# Tuning an antibody interface against a DUF6894 protein

The target is a DUF6894 domain-containing protein from Alphaproteobacteria: MPRFFFDIDDGLRFTFDDDGQALPDRAAARNMAISVLPPLARDVLPDGDRHAVSVVIRNEEGEAIFRAVLELVAEWLD

The starting binder is an antibody Fv: VH: QVQLVQSGAEVKKPGASVKVSCKAFGYTLNNSVVHWVRQAPGQGLEWVGWILFIIGVKNYAQKFQGRVTMTRDTSISTAYMELSRLRSDDTAVYYCARADLENLFRYIWGQGTMVTVSS VL: DIQMTQSPSSVSASVGDRVTIACRASESVSYRLNWYQQRPGKAPQLLIYAISNLESGVPSRFSGSGSGTDFTLTINSLQPEDFATYYCQQGGFSLLTFGGGTKLEIK

Structure prediction before any mutation:
């Protein structure tokens, strides 16, 4: 199975994934990346009116192939 | 009821390795970051690192880089911390902790695992 | 990494005294500042979460305050059972950082 690497930026710290994970294909990797965002968001939000958590998938060649972002933007409307 | 249950106390010699387990009961760790924290006798609490349980991405405190390995087994809801090349100053109680899903400011702690390193 | 500095490292006080323990962060901290009480031989127990909220069952003589980089735990009218070590803690997913602790000794 190909190996995928999940780099995480939670707005406070960047984490480079040196180990990676073997997954059947890019679709499986995509689904896993998206599933990580809610728990990350729970740990960092609501730390301000604008905050983003993101995950980037790298392949075995070190190329970024997918990016997912979960962003909070909050504002008063009066 | 949610509990984190850790493996039993260990006695090791300098240069050896130790692997501490942390098993969740009552719910899965899949939605969790699992932190590891230690406390040497008479000393303060020291963060060792975390593992994002579902994908195994991990981050270690700089002090432990190269000596600590954090892993997990999702099928049995268990996280592990392994510390190698043990020294006498690694003697401590090792705790796992995770955020409470109902209040993210709270942490649920394991009972602690005493690791003693003595010659 | 954010550094948490606690002061004093120890304090001796009498029953009925008001005790204040300080915690300073190297960078601004928002909501994620907690206080723990630890008795000898026990795991840390959550005392105050999110700066100023008392955990269930914690007596009202405990209070927390602060913002930015400076935080305090206050014990009004110290009781004999308050003999313990107290830790501030900040962080969540990215980082879980503790102060060095304050040992409270009751005379």
């Amino acid at each position: 199975m190909p190996r995928f690497f999940f780099d995480i930026d939670d707005g406070l710290r960047f984490t480079f994934d040196d180990d990676g994970q073997a997954l059947p294909d890019r679709a499986a990797a995509r689904n896993m990346a998206i599933s990580v965002l809610p728990p990350l968001a729970r740990d960092v939000l609501p730390d301000g009116d604008r905050h983003a958590v993101s995950v980037v998938i790298r392949n075995e060649e070190g190329e970024a192939i997918f990016r997912a972002v979960l962003e909070l933007v909050a504002e008063w409307l009066d | 009821q949610v509990q984190l249950v850790q493996s039993g106390a260990e006695v090791k010699k300098p240069g050896a390795s130790v692997k501490v387990s942390c098993k969740a009961f009552g719910y899965t760790l899949n939605n969790s970051v699992v932190h590891w924290v230690r406390q040497a006798p008479g000393q303060g609490l020291e963060w060792v690192g975390w593992i994002l349980f579902i994908i195994g991405v991990k981050n270690y405190a700089q002090k432990f880089q190269g000596r600590v390995t954090m892993t997990r087994d999702t099928s049995i809801s268990t996280a592990y911390m392994e510390l190698s090349r043990l020294r006498s100053d690694d003697t401590a109680v090792y705790y796992c902790a995770r955020a409470d899903l109902e209040n993210l400011f709270r942490y649920i702690w394991g009972q602690g695992t005493m690791v003693t390193v003595s010659s | 990494d954010i550094q948490m500095t606690q002061s004093p490292s120890s304090v001796s006080a009498s029953v009925g005294d008001r005790v204040t323990i300080a915690c300073r962060a190297s960078e601004s901290v928002s909501y994620r500042l907690n206080w723990y009480q630890q008795r000898p031989g026990k795991a840390p127990q959550l005392l105050i979460y999110a700066i100023s909220n008392l955990e269930s069952g914690v007596p009202s003589r405990f209070s927390g305050s602060g913002s930015g980089t400076d935080f305090t735990l206050t014990i009004n009218s110290l009781q004999p059972e308050d003999f313990a070590t107290y830790y501030c803690q900040q962080g969540g997913f990215s980082l879980l950082t503790f102060g060095g602790g304050t040992k409270l000794e009751i005379k």

The site combines strand residues F6 and I8, a helical stretch from M32 to V44, and loops carrying D10, R13, T15, D19 and Q21. Numbering is sequential along each chain. Antibody residues are labelled heavy or light, and unlabelled residues belong to the target.

All structures and changes in binding are computed, not measured. Each round mutates the parent, the best design so far.

## Round 1

The mutations are heavy W50->R, heavy N59->I and light S94->D. In the parent, heavy W50 rests on T15, heavy N59 hydrogen-bonds to T15, and light S94 hydrogen-bonds to D10 and R13.

This variant is predicted to be affinity-reducing. It cannot be placed reliably, though an aspartate beside D10 may be repelled.

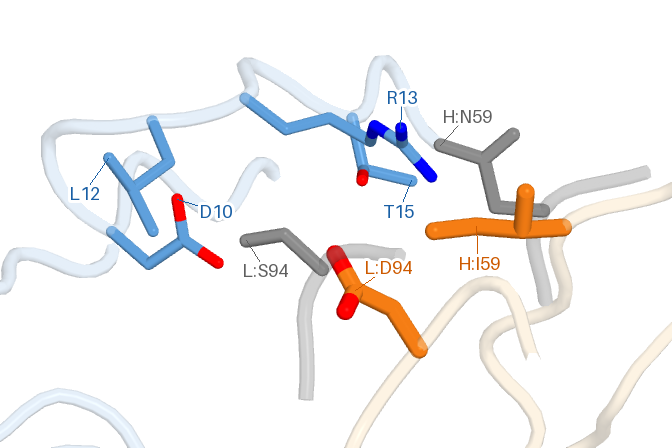
Light S94->D and heavy N59->I near D10, R13 and T15, with old side chains gray, new ones orange and target residues blue. The close-ups each come from a single predicted structure, whose polar contacts are dashed; a bond that most other predictions lack is treated as absent in the text.

## Round 2

Heavy K58->N replaces a lysine salt-bridged to D19, and light L95->Y replaces a leucine that grazes R13.

The pair is expected to lower affinity. No dependable structure emerges, but losing the charge pair is a plausible cost.

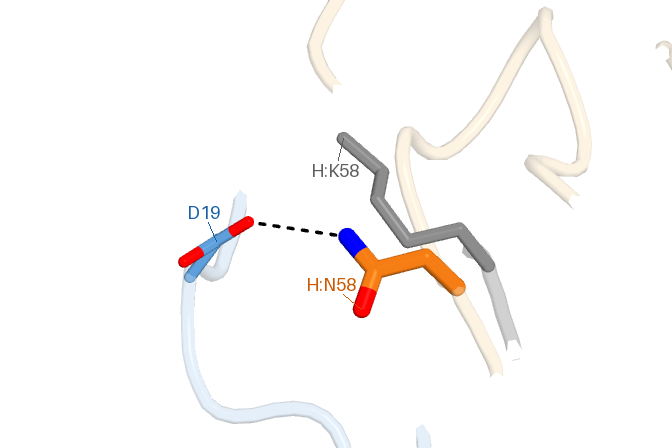
Heavy K58->N beside D19.

## Round 3

Heavy A99->E changes a residue at the edge of D43, while light S30->T changes one hydrogen-bonded to D47.

Our model estimates that these mutations diminish binding. The geometry is uncertain, although glutamate could bring unwelcome bulk and negative charge toward D43.

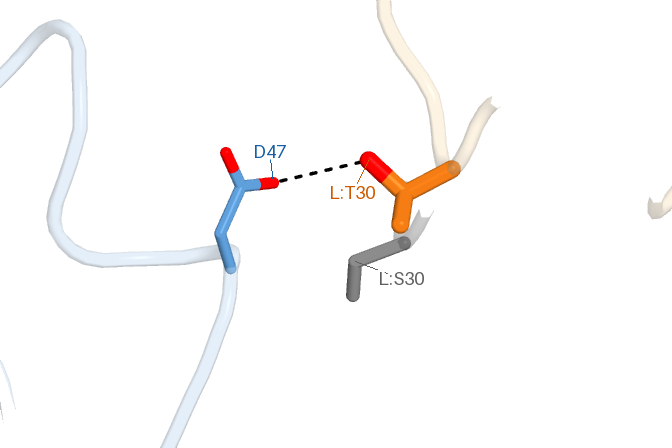
Light S30->T beside D47.

## Round 4

This round combines heavy V57->I, heavy L104->H and light S94->P. The valine lies against F6 and D17, the leucine against R42, and the serine bonds to D10 and R13.

I'd call the combination neutral for predicted binding, so the parent stays. Heavy I57 reaches I8 and heavy H104 hydrogen-bonds to R42, perhaps offsetting the bonds that proline gives up.

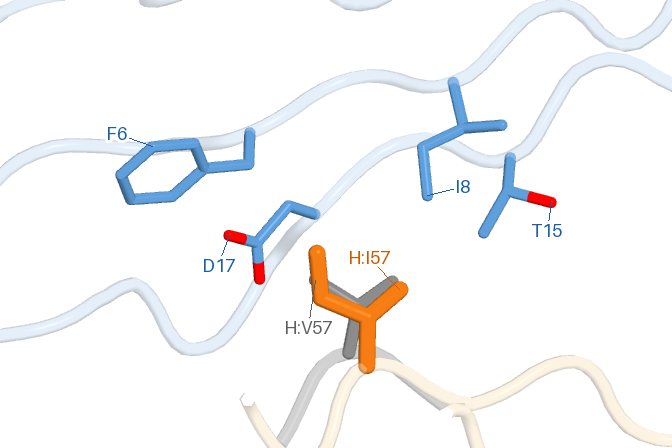
Heavy V57->I among F6, I8, T15 and D17.

## Round 5

The mutations are heavy N31->P, heavy I55->L and light L95->F. Heavy I55 sits on F6, M32 and V36, heavy N31 skims P39 and R42, and light L95 skims R13.

In the modelled complex, the variant is affinity-enhancing, and it becomes the parent. Heavy L55 keeps the hydrophobic patch and adds a backbone hydrogen bond to Q21. Heavy P31 settles against P39 and light F95 against R13, so closer packing may explain the gain.

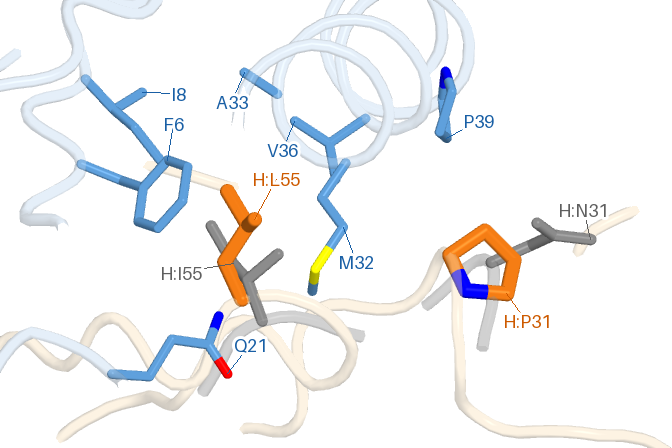
Heavy I55->L and heavy N31->P near F6, Q21, M32, V36 and P39.

## Round 6

Next come light R32->H, light S94->R and light F95->I. The arginine brushes L12, D43 and V44, the serine bonds to D10 and R13, and the phenylalanine leans on R13.

These mutations are expected to lower affinity sharply. No reliable arrangement is found, but a long cation near R13 could cause crowding and repulsion.

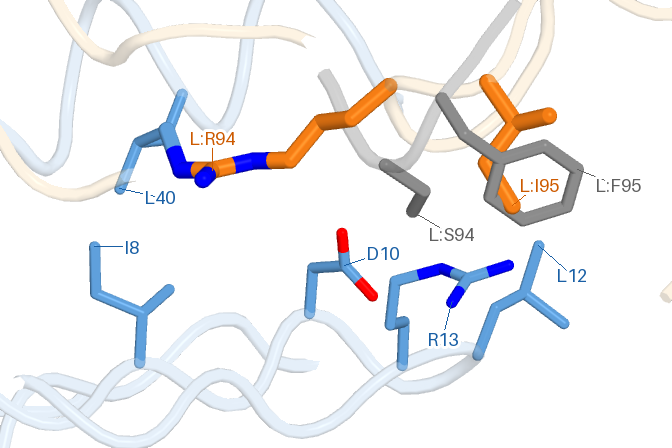
Light S94->R and light F95->I near D10, L12 and R13.

## Round 7

Heavy N59->Y replaces a hydrogen-bond partner of R13 and T15. It comes with heavy L104->E, at a leucine touching R42 and L45, and light R32->I, at a loosely engaged arginine.

Our model estimates essentially unchanged binding, and the parent stays. Heavy Y59 meets R13, heavy E104 meets R42 and light I32 meets D43. Packing may compensate for the lost hydrogen bonds.

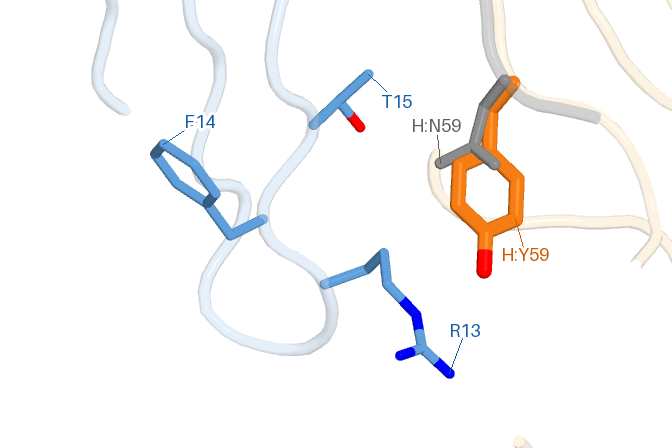
Heavy N59->Y beside R13, F14 and T15.

## Round 8

Heavy P31->M and heavy I54->Y alter contacts with P39 and V36, respectively. Light F93->K replaces a ring nestled against I8, D10 and L40.

I'd call this a loser for predicted binding, by a wide margin. Its placement is unresolved, but exchanging an aromatic ring for a charge beside I8 and L40 is probably costly.

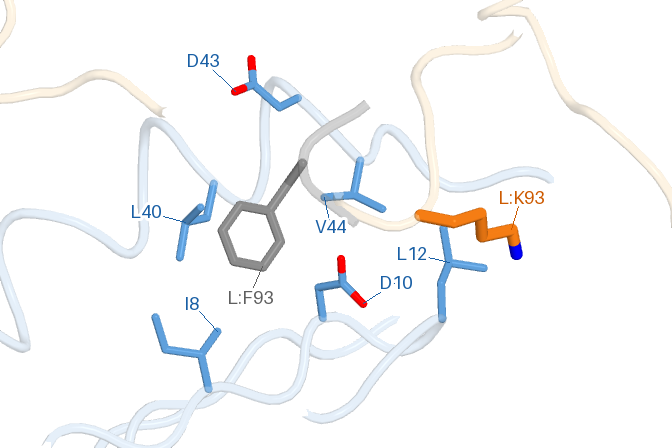
Light F93->K near I8, D10, L40 and D43, with the variant laid onto the parent's pose.

## Round 9

The mutations are heavy I54->V, heavy L55->I and heavy F105->L. Heavy I54 touches V36, heavy L55 covers F6, M32 and V36, and heavy F105 touches L45.

The computed change is affinity-reducing. Heavy I55 keeps the same partners, but heavy V54 scarcely reaches V36 and heavy L105 has no lasting contact. The smaller side chains may leave the interface underpacked.

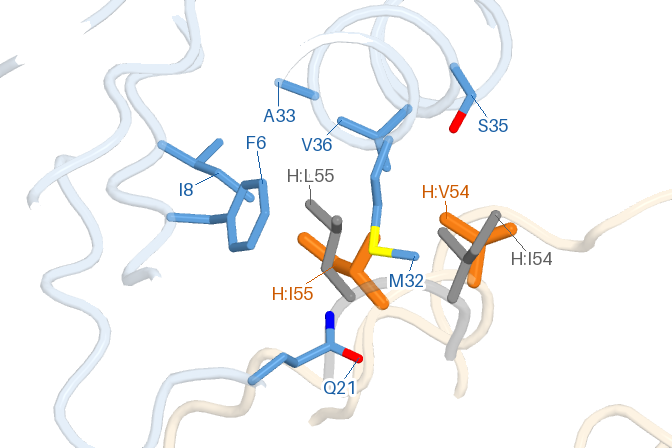
Heavy L55->I and heavy I54->V near F6, Q21, M32 and V36.

## Round 10

Heavy N59->D changes the asparagine bonded to R13 and T15, and light G92->S changes a glycine just within reach of D43.

The pair is expected to raise affinity and is carried forward. Heavy D59 forms a salt bridge with R13, light S92 hydrogen-bonds to D10, and the heavy Y60 backbone also engages R13. Both mutations complement this charged loop, so either could contribute.

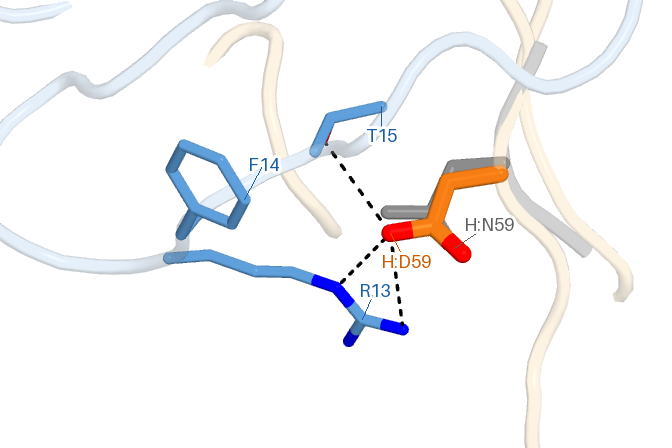
Heavy N59->D beside R13, F14 and T15.

## Round 11

This round tries heavy L52->V, heavy L104->D and light S30->L. Heavy L52 contacts V36 and L40, heavy L104 contacts R42, and light S30 hydrogen-bonds to the P46 backbone.

Our model estimates that the trio diminishes binding. Heavy D104 gains a salt bridge to R42 but sits near the like-charged D43. Heavy V52 loses packing and light L30 loses the hydrogen bond, and these costs may outweigh the bridge.

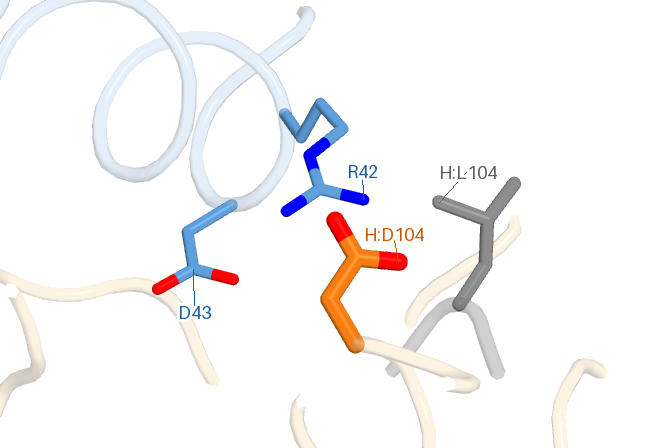
Heavy L104->D near R42 and D43, with the parent laid onto the variant's pose.

## Round 12

Light S92->Q and light S94->H replace serines that both hydrogen-bond to D10.

The variant is predicted to be strongly affinity-reducing. Light Q92 makes only glancing contacts, and light H94 touches D10 without bonding. Proline is tolerated at light 94 in round 4, so added bulk may matter alongside the missing hydroxyls.

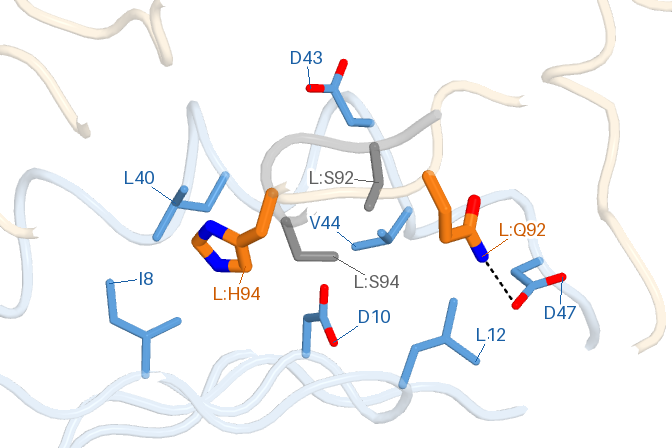
Light S92->Q and light S94->H near D10, D43, V44 and D47.

## Round 13

The mutations are heavy D59->N, heavy L104->P and light F95->T. The aspartate salt-bridges R13, the leucine rests on R42, and the phenylalanine lies against R13.

Together they are expected to lower affinity. Heavy P104 still meets R42, but heavy N59 trades the salt bridge for a hydrogen bond and light T95 disengages. A looser hold on R13 is the likely cause.

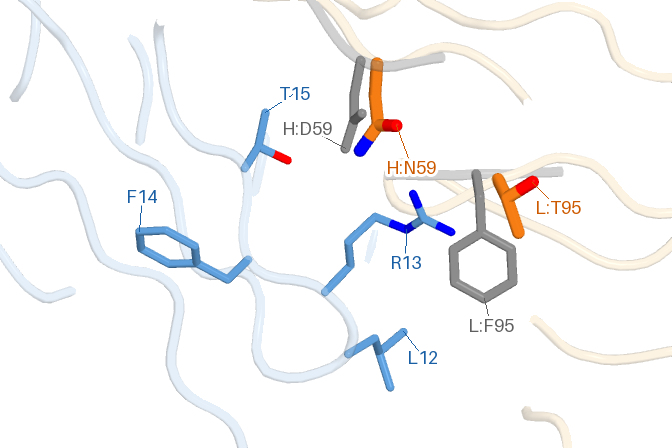
Heavy D59->N and light F95->T near L12, R13 and T15.

## Round 14

Heavy N30->D alters a residue with no stable target contact. Heavy L55->I revisits the F6, M32 and V36 patch, and light S92->V replaces a hydrogen-bond partner of D10.

I'd call this set a loser for predicted binding. Heavy D30 stays unengaged and heavy I55 keeps the patch, while light V92 touches L12. Losing the bond to D10 may be responsible.

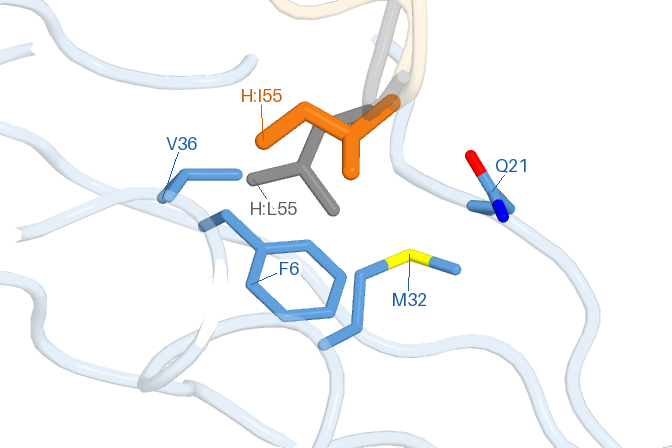
Heavy L55->I among F6, Q21, M32 and V36.

## Round 15

The mutations are heavy P31->N, light R32->K and light F93->W. In this parent, the proline has no steady contact, and the arginine engages D47 and the V44 backbone. The phenylalanine's neighbours include I8, D10, L40 and D43.

Our model estimates that the combination greatly boosts binding, and it is kept. Light K32 salt-bridges D43, and light W93 retains much of the packing while hydrogen-bonding to D10, presumably through its indole NH. Heavy N31 remains unengaged, so the light mutations are the likelier contributors, though neither is tested alone.

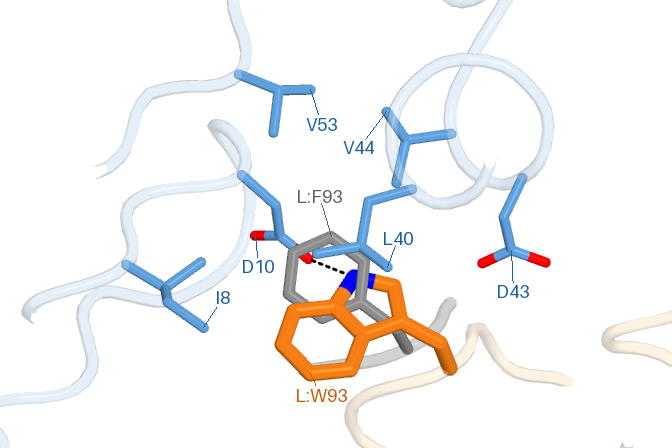
Light F93->W among I8, D10, L40 and D43.

## What this target wants from a binder

The best design comes from round 15: VH: QVQLVQSGAEVKKPGASVKVSCKAFGYTLNNSVVHWVRQAPGQGLEWVGWILFILGVKDYAQKFQGRVTMTRDTSISTAYMELSRLRSDDTAVYYCARADLENLFRYIWGQGTMVTVSS VL: DIQMTQSPSSVSASVGDRVTIACRASESVSYKLNWYQQRPGKAPQLLIYAISNLESGVPSRFSGSGSGTDFTLTINSLQPEDFATYYCQQGSWSFLTFGGGTKLEIK

It carries heavy I55->L, heavy N59->D, light R32->K, light G92->S, light F93->W and light L95->F. Its interface is confidently modelled, and its predicted binding is far better than the start's.

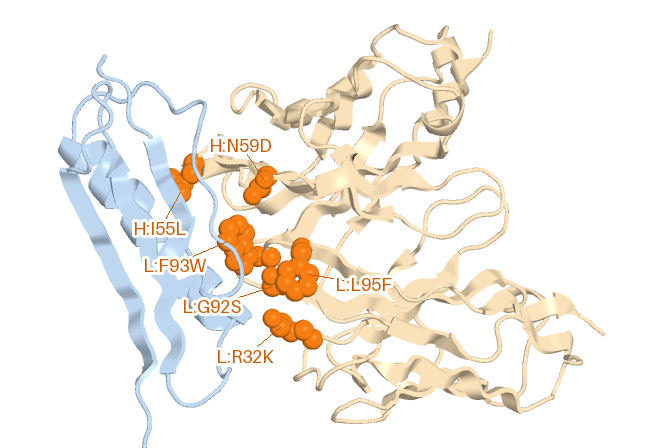
The final complex, with the target pale blue, the binder pale orange and side chains that differ from the start as orange spheres.

Because mutations come in groups, individual preferences are inferences. The predictions favor hydrophobic cover in two places: leucine at heavy 55 over F6, M32 and V36, supported by heavy V57, and a large aromatic, preferably tryptophan, at light 93 against I8 and L40.

Around these, they favor complementary charges: heavy D59 for R13, heavy K58 for D19 and light K32 for D43. Small serines at light 92 and 94 suit D10, and phenylalanine is preferred at light 95. Heavy 31 and 104 appear less demanding.

The predictions argue against bulky or charged replacements for those serines, lysine at light 93, smaller side chains at heavy 52, 54 and 105, and acidic groups placed close to D43.